The binder covered a broad surface of 2-deoxyribose-5-phosphate aldolase from Mesotoga. It lay across the helices and strand near the target's N-terminus, where aromatic and charged side chains mingle, and reached a strand, loop and helix near the C-terminus. The starting design was a 75-residue minibinder with three helices and two short strands.

Target sequence: MEQIDRFSKRFDSTLLKATATVKESEVFIDDSISYGFRAIVVPWYLMDRVVRKVRGTDISAACGAGFPFGFETTETKAYMIRQSLRLGPEVRDIDITANISAMKSGDWDYFEREISYLSGLLKNVICKVIIEVSYLDAVEIEKACSILMKLPHVDFIKTGTGYGSRATTVEDVRIIKRV

Starting binder: MTKEEILEYDKDLPKIFVEPNGAKKKPSKEELIEFYLEVMKEVAGMDKKELEKFKKFLKKNEKFLDKYGSLSLPA

Computed backbone of the complex, before any changes:
């Protein structure tokens, strides 16, 4: 199998479907390592297998909290983060799904307090916040991004979960880029 | 690696991760390639020479296109 192109490091390789078997997940991990992707995600109860298989590499075992709708309580998301971090130092990314219900309710204070608290748990780990643009209008995308850009421990804004109401558009990405 | 070492190593990576997929609709491999190329060209400003290299990468590895996750944009 051909070795790593620098473009592989632009992708987080993700297998998050309800029907993913253990065997399918293990094959997916091995293939993802061989291509040298930036991070690997499988169903969360199998992330210990990612941690073990990527040990000694620069590849992240990327875990999540609140996926895919983000409407768990902040304390539940915090528990998921702490349990993920316990898997090992190979967990170098946490993807937090923001509370979509809070954003659609215009409760930007709740949105900000939750992400500020949760990202504060991630001072030593890459923090990606998923805003799920498929449920937001342009004003909401801009508002969410302007808040996130002020939070010192939020490293990346991620457009969606793959479970949103529509595909991400180029215009969605332009709106985020302009902020 | 510490978070700071990771961020320094990836300093050419943008602050945006792009998830192309929505709910139950699964784009074709051709549609995914076109979307990735359009985002890199129009939003990330990737030049024509780099875009050609990226296109070759996507075609070479197309068997993973239906399982690719998020794309990070260059700075």
């Amino acid at each position: 199998m051909e070795q790593i192109d620098r473009f592989s490091k632009r992708f987080d390789s993700t297998l998050l479907k309800a029907t993913a078997t253990v065997k399918e997940s293990e094959v997916f991990i091995d293939d993802s390592i061989s291509y040298g992707f930036r991070a690997i995600v499988v169903p969360w109860y199998l992330m210990d297998r990612v941690v073990r298989k990527v040990r000694g590499t620069d590849i992240s075992a990327a875990c999540g909290a609140g996926f895919p709708f983000g409407f768990e309580t902040t304390e539940t998301k915090a528990y998921m983060i702490r349990q993920s971090l316990r898997l090992g130092p190979e967990v170098r990314d946490i993807d937090i799904t923001a509370n979509i219900s809070a954003m659609k309710s215009g409760d930007w204070d709740y949105f900000e307090r939750e992400i500020s608290y949760l990202s504060g748990l991630l001072k030593n780990v890459i923090c990606k916040v998923i805003i799920e643009v498929s449920y937001l209008d342009a004003v909401e995308i801009e508002k969410a991004c302007s808040i996130l850009m002020k939070l010192p421990h939020v490293d990346f804004i991620k457009t969606g979960t793959g479970y949103g109401s529509r595909a991400t558009t180029v215009e969605d990405v332009r709106i985020i880029k302009r902020v | 690696m510490t978070k700071e070492e990771i961020l320094e190593y990836d300093k050419d990576l943008p602050k945006i991760f792009v998830e192309p997929n929505g709910a139950k609709k699964k784009p074709s491999k051709e549609e995914l390639i076109e979307f990735y190329l359009e985002v890199m060209k129009e939003v990330a400003g990737m030049d024509k020479k780099e875009l050609e290299k990226f296109k070759k990468f996507l075609k070479k590895n197309e068997k993973f296109l239906d399982k690719y996750g998020s794309l990070s944009l260059p700075a």

All structures came from modelling, and all effects on binding were predicted from those structures rather than measured. Each round edited the template, meaning the best binder design so far.

## Round 1: positions 60 and 69

With tyrosine in place of Lys60 in helix 3 and glutamate in place of Gly69 in the following loop, computed binding went down. Lys60 had formed a salt bridge with target Glu2, whereas the tyrosine lay against target Ile4 and Tyr35. Gly69 had shared a backbone hydrogen bond with target Asp12, and the glutamate found no lasting partner. Either lost polar contact could have mattered, and neither edit was kept.

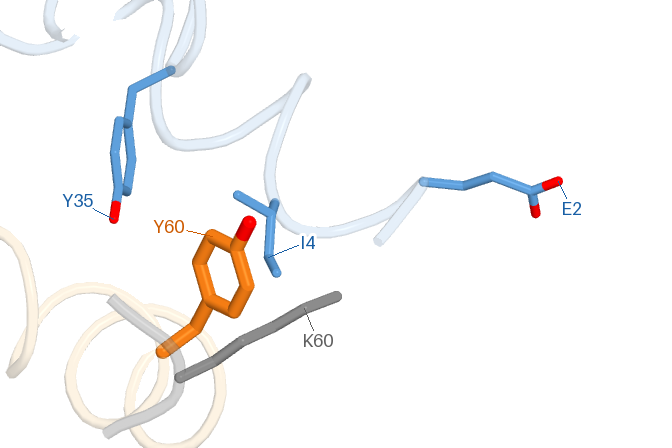
Tyrosine in place of Lys60 near target Glu2, Ile4 and Tyr35, with the old side chain gray, the new one orange and target residues blue. Dashes in these pictures mark polar contacts in a single prediction; the text goes by what most predictions agree on, which may be fewer bonds.

## Round 2: positions 10 and 57

Asparagine in place of Asp10 in helix 1 and tyrosine in place of Phe57 in helix 3 gave a predicted gain. Tyr57 kept the ring's contacts with target Asp5, Phe7, Ser8 and Phe11 and added a hydrogen bond to Ser8. Asn10 only grazed target Arg10 and Phe156, where Asp10 had made no stable contact. The added hydroxyl seemed the likelier cause, though it was not tested alone. Both edits entered the template.

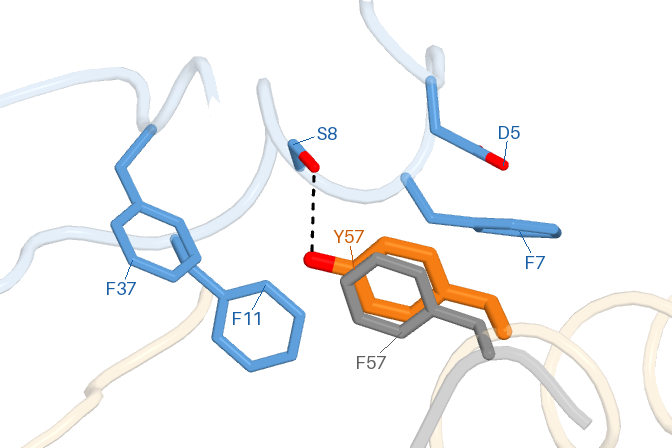
Tyrosine in place of Phe57, with target Phe7, Ser8 and Phe11.

## Round 3: positions 16 and 17

Strand 1 received leucine in place of Ile16 and tryptophan in place of Phe17, and the design scored below the template. Leu16 still met target Val173 and Ile176 but lost Lys177, as did binder Pro14. Trp17 preserved the backbone pairing with target Ile157 and Thr159 and additionally reached Arg38. Leucine favors strands less than isoleucine does, which may have contributed. Both edits were dropped.

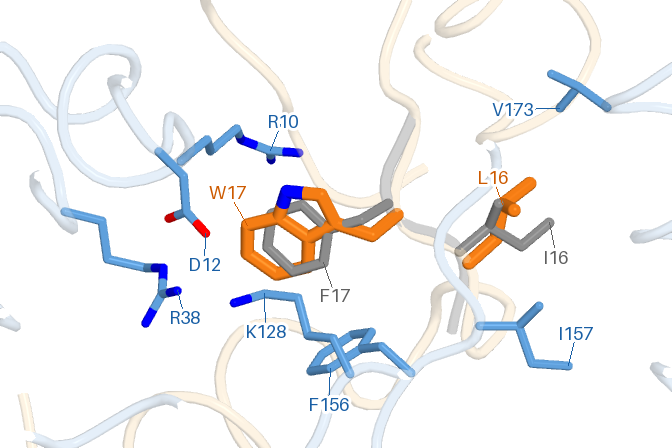
Leucine in place of Ile16 and tryptophan in place of Phe17, with target Arg38, Phe156 and Val173.

## Round 4: positions 57, 63 and 64

Helix 3 took isoleucine in place of Tyr57, glutamine in place of Lys63 and valine in place of Phe64. Predicted affinity decreased sharply. Ile57 retained only target Phe7, giving up Asp5, Phe11 and the Ser8 hydrogen bond. Val64 no longer reached target Phe28, and Gln63 lost a marginal contact with target Tyr35. Short, branched side chains probably covered this aromatic surface less well than rings, and they also suit helices poorly. The template stood.

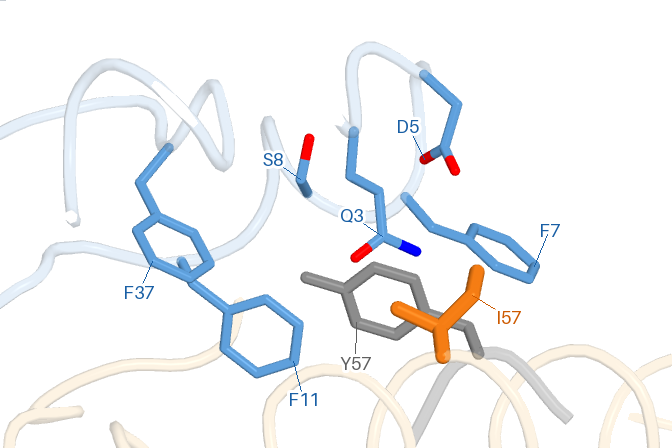
Isoleucine in place of Tyr57, with target Phe7, Ser8 and Phe11.

## Round 5: positions 6, 9 and 74

Valine in place of Ile6, phenylalanine in place of Tyr9 and alanine in place of Pro74 made a far better predicted binder. In helix 1, Val6 kept the contacts with target Arg38, Ile126 and Phe156, while Phe9 touched target Lys9 as well as Arg10. In strand 2, Ala74 stayed against Arg10 and gained a backbone hydrogen bond with it, plausibly because alanine has the amide hydrogen that proline lacks. The credit could not be divided, and all three edits were carried forward.

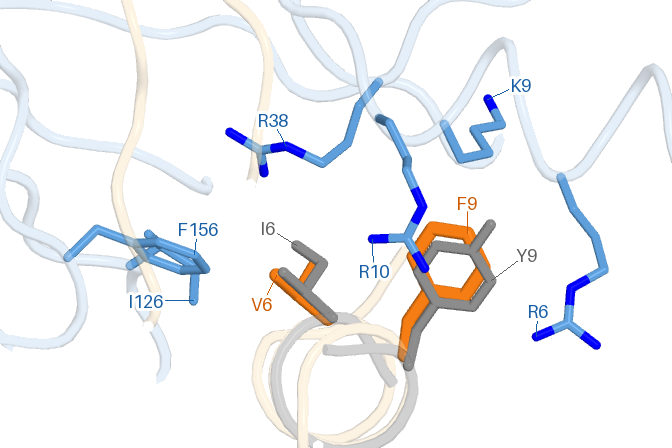
Valine in place of Ile6 and phenylalanine in place of Tyr9, with target Lys9, Arg10, Ile126 and Phe156.

## Round 6: positions 35 and 38

Leucine in place of Phe35 and isoleucine in place of Glu38, both in helix 2, brought a predicted loss. Phe35 had spanned target Thr168, Thr169 and Val170, but leucine reached only Val170. Ile38 touched that same valine, as the glutamate had, so its greater hydrophobicity apparently did not offset the uncovered threonines. The edits were set aside.

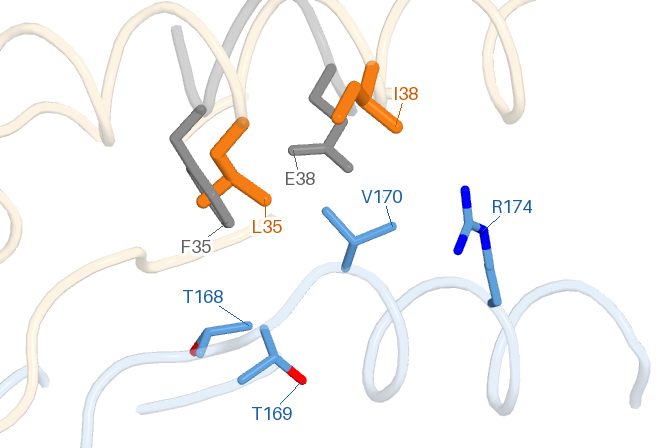
Leucine in place of Phe35 and isoleucine in place of Glu38, with target Thr168, Thr169 and Val170.

## Round 7: positions 42, 43 and 64

With arginine in place of Glu42, serine in place of Val43 and tryptophan in place of Phe64, computed binding went down. In helix 2, a salt bridge to target Arg174 gave way to two neighboring positive charges, and Ser43 lost the valine's contacts with target Lys177. In helix 3, Trp64 kept target Phe28, Tyr35 and Phe37 but lost Ser13 and Asp31. Each edit had a plausible cost, and none was kept.

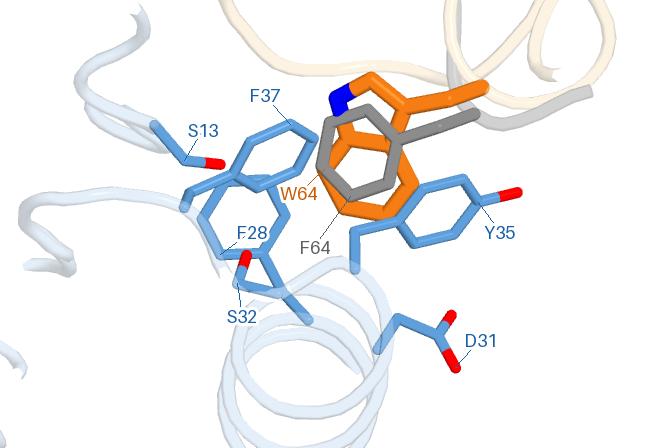
Tryptophan in place of Phe64, with target Phe28, Asp31, Tyr35 and Phe37.

## Round 8: positions 4 and 22

Lysine in place of Glu4 and glutamate in place of Gly22 left predicted affinity about the same. Position 4, in helix 1, made no persistent target contact with either charge. Glu22 rested on target Arg166 and Ala167, which the loop glycine had only brushed, but the closer contact brought no evident benefit. The template was unchanged.

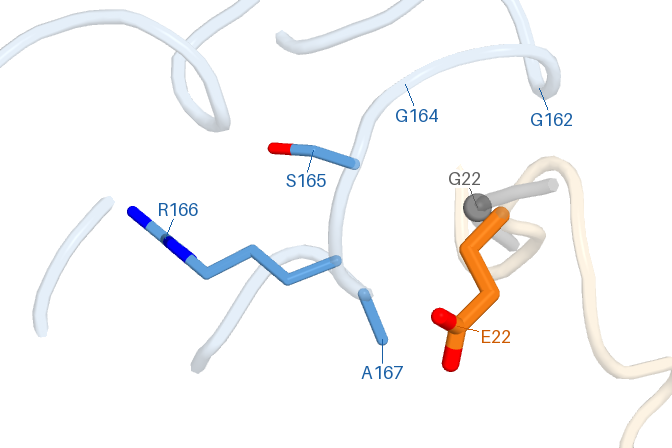
Glutamate in place of Gly22, with target Arg166 and Ala167.

## Round 9: positions 13 and 61

The design with phenylalanine in place of Leu13 and isoleucine in place of Asn61 scored above the template. In the loop after helix 1, Phe13 settled against target Arg10, which leucine had scarcely reached, and the backbone of binder Phe9 gained a hydrogen bond to that arginine. Ile61 in helix 3 met target Tyr35, as asparagine had. A ring may suit arginine's flat guanidinium group, and a nonpolar side chain may suit the tyrosine, so either edit could have helped. Both joined the template.

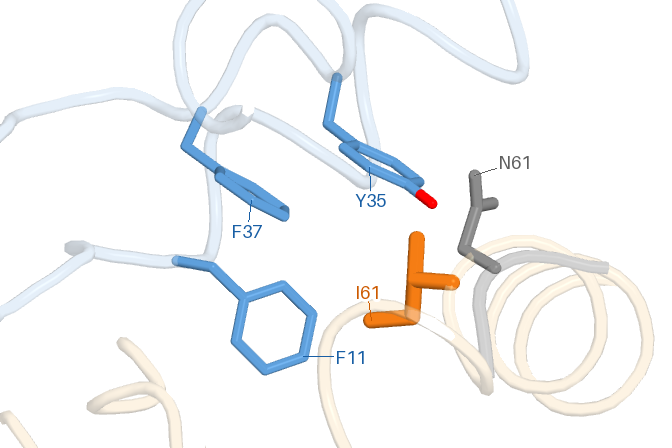
Isoleucine in place of Asn61, with target Phe11, Tyr35 and Phe37.

## Round 10: positions 1 and 22

Leucine in place of Met1 and alanine in place of Gly22 made a poorer predicted binder. At the N-terminus, Leu1 still touched target Asp58 but lost the backbone hydrogen bond to it and the contact with target Lys9. Binder Phe9 and Asn10 also lost their hydrogen bonds to target Arg10. These losses seemed more telling than the loop contact between Ala22 and target Arg166. Neither edit was retained.

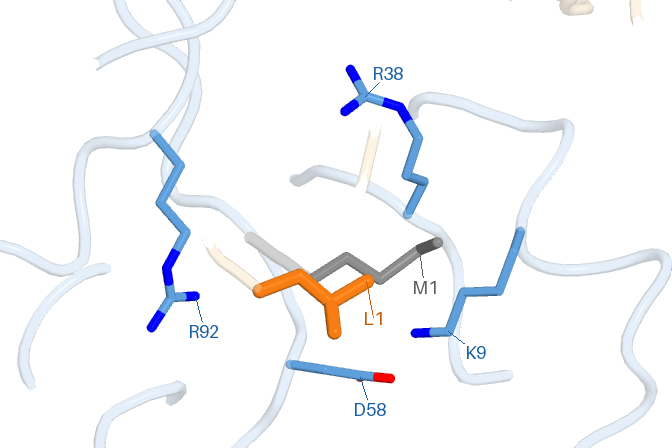
Leucine in place of Met1, with target Lys9 and Asp58.

## Round 11: positions 9, 13 and 74

The edits were methionine in place of Phe9, leucine in place of Phe13 and aspartate in place of Ala74, and predicted affinity decreased. Met9 kept target Lys9 and Arg10 but lost Arg6, while Leu13 hardly met Arg10. Asp74 formed a salt bridge with Arg10 but gave up one backbone hydrogen bond to it. The charge pair apparently could not make up for that bond and the two rings, and the template stood.

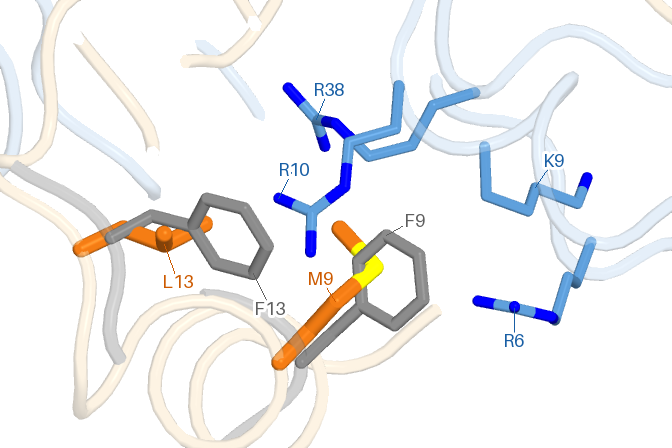
Methionine in place of Phe9 and leucine in place of Phe13, with target Arg6, Lys9 and Arg10.

## Round 12: positions 17 and 24

With alanine in place of Phe17 and glutamate in place of Lys24, computed binding held roughly level. Ala17 lost target Asp12, Lys128 and Phe156 but kept Lys158 and the backbone pairing with Ile157 and Thr159. Loop position 24 skimmed target Ser165 before and after. The result suggested that strand pairing mattered more at position 17 than the ring did. The template kept Phe17 and Lys24.

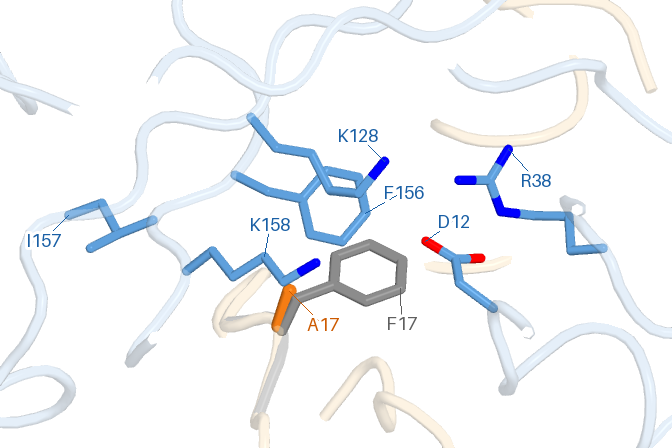
Alanine in place of Phe17, with target Asp12, Lys128, Phe156 and Lys158.

## Round 13: positions 40 and 42

Helix 2 took serine in place of both Met40 and Glu42, and the result was a predicted loss. Where the old side chains had made only faint contact in this template, Ser40 hydrogen-bonded to target Arg10 and Ser42 to target Arg174. However, binder Phe9 and Asn10 lost their hydrogen bonds to Arg10, and Phe13 no longer lay against it. The new bonds may have cost a better arrangement around that arginine. Both edits were discarded.

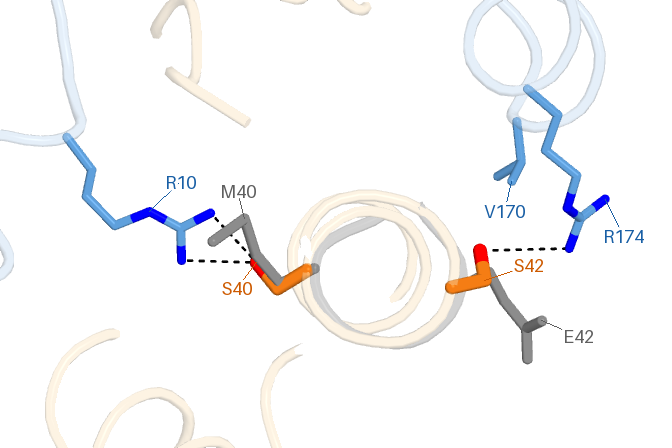
Serine in place of Met40 and Glu42, with target Arg10, Val170 and Arg174.

## Round 14: positions 1 and 71

Carrying phenylalanine in place of Met1 and methionine in place of Leu71, the design scored far below the template. Like leucine earlier, Phe1 lost target Lys9 and the backbone bond to target Asp58, and the hydrogen bonds from binder Phe9 and Asn10 to target Arg10 disappeared. Met71, in the loop before strand 2, kept target Phe11, Ser13 and Phe37 and added Asp12. The contacts did not fully explain the size of the drop. Neither edit was kept.

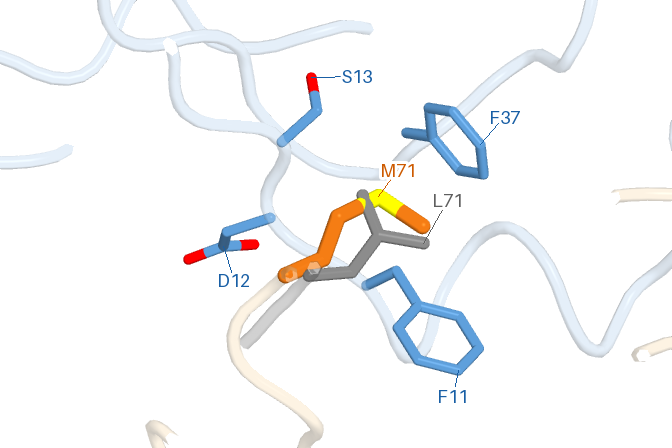
Methionine in place of Leu71, with target Phe11, Asp12, Ser13 and Phe37.

## Round 15: positions 9 and 13

With isoleucine in place of Phe9 and leucine in place of Phe13, computed binding went down. Ile9 held none of the ring's contacts with target Arg6, Lys9 and Arg10, and binder Met1 lost its backbone bond to target Asp58. Leu13 still lay against target Arg10 and also reached Phe156, which made position 9 the likelier source of the loss. The template was retained.

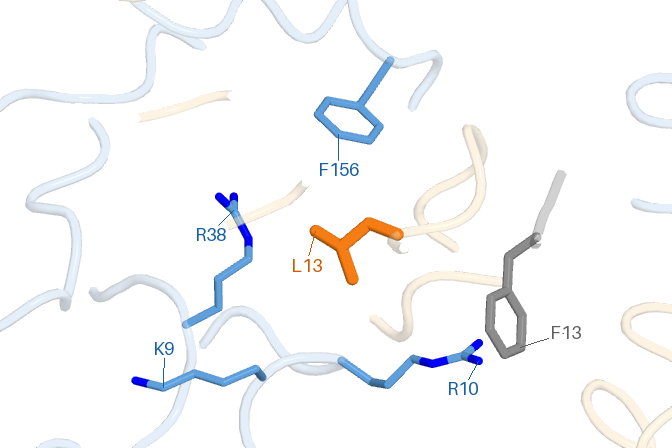
Leucine in place of Phe13, with the old binder laid onto the new pose beside target Lys9, Arg10 and Phe156.

## What the predictions favored

The best design combined the edits of rounds 2, 5 and 9: Val6, Phe9, Asn10, Phe13, Tyr57, Ile61 and Ala74. It was a far better predicted binder than the start, with a confidently modelled interface.

Final binder: MTKEEVLEFNKDFPKIFVEPNGAKKKPSKEELIEFYLEVMKEVAGMDKKELEKFKKYLKKIEKFLDKYGSLSLAA

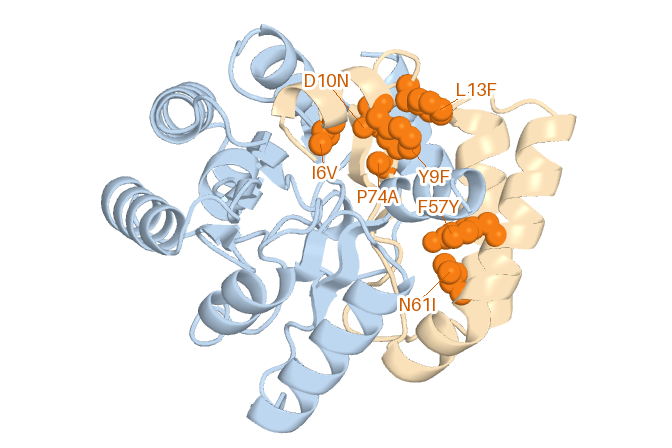
The whole final complex, with the target pale blue, the binder pale orange and side chains that differ from the start as orange spheres.

The predictions favored surrounding target Arg10 with phenylalanines at binder positions 9 and 13 and with hydrogen bonds from Asn10 and the Ala74 backbone. Along helix 3 they favored Tyr57 against target Phe7, Ser8 and Phe11, nonpolar Ile61 against target Tyr35, and Phe64 among target Phe28, Tyr35 and Phe37. Toward the target's C-terminus they favored keeping binder Ile16, Phe35 and Val43, along with the backbone pairing of strand 1, while the ring at position 17 appeared dispensable.

Because edits came in groups, these preferences remained inferences. The changes to avoid, judging by the predicted losses, were replacing binder Met1, trading rings for aliphatic side chains at positions 9, 13, 35, 57 or 64, setting a positive charge beside target Arg174, and adding polar contacts to target Arg10 at the expense of those already around it.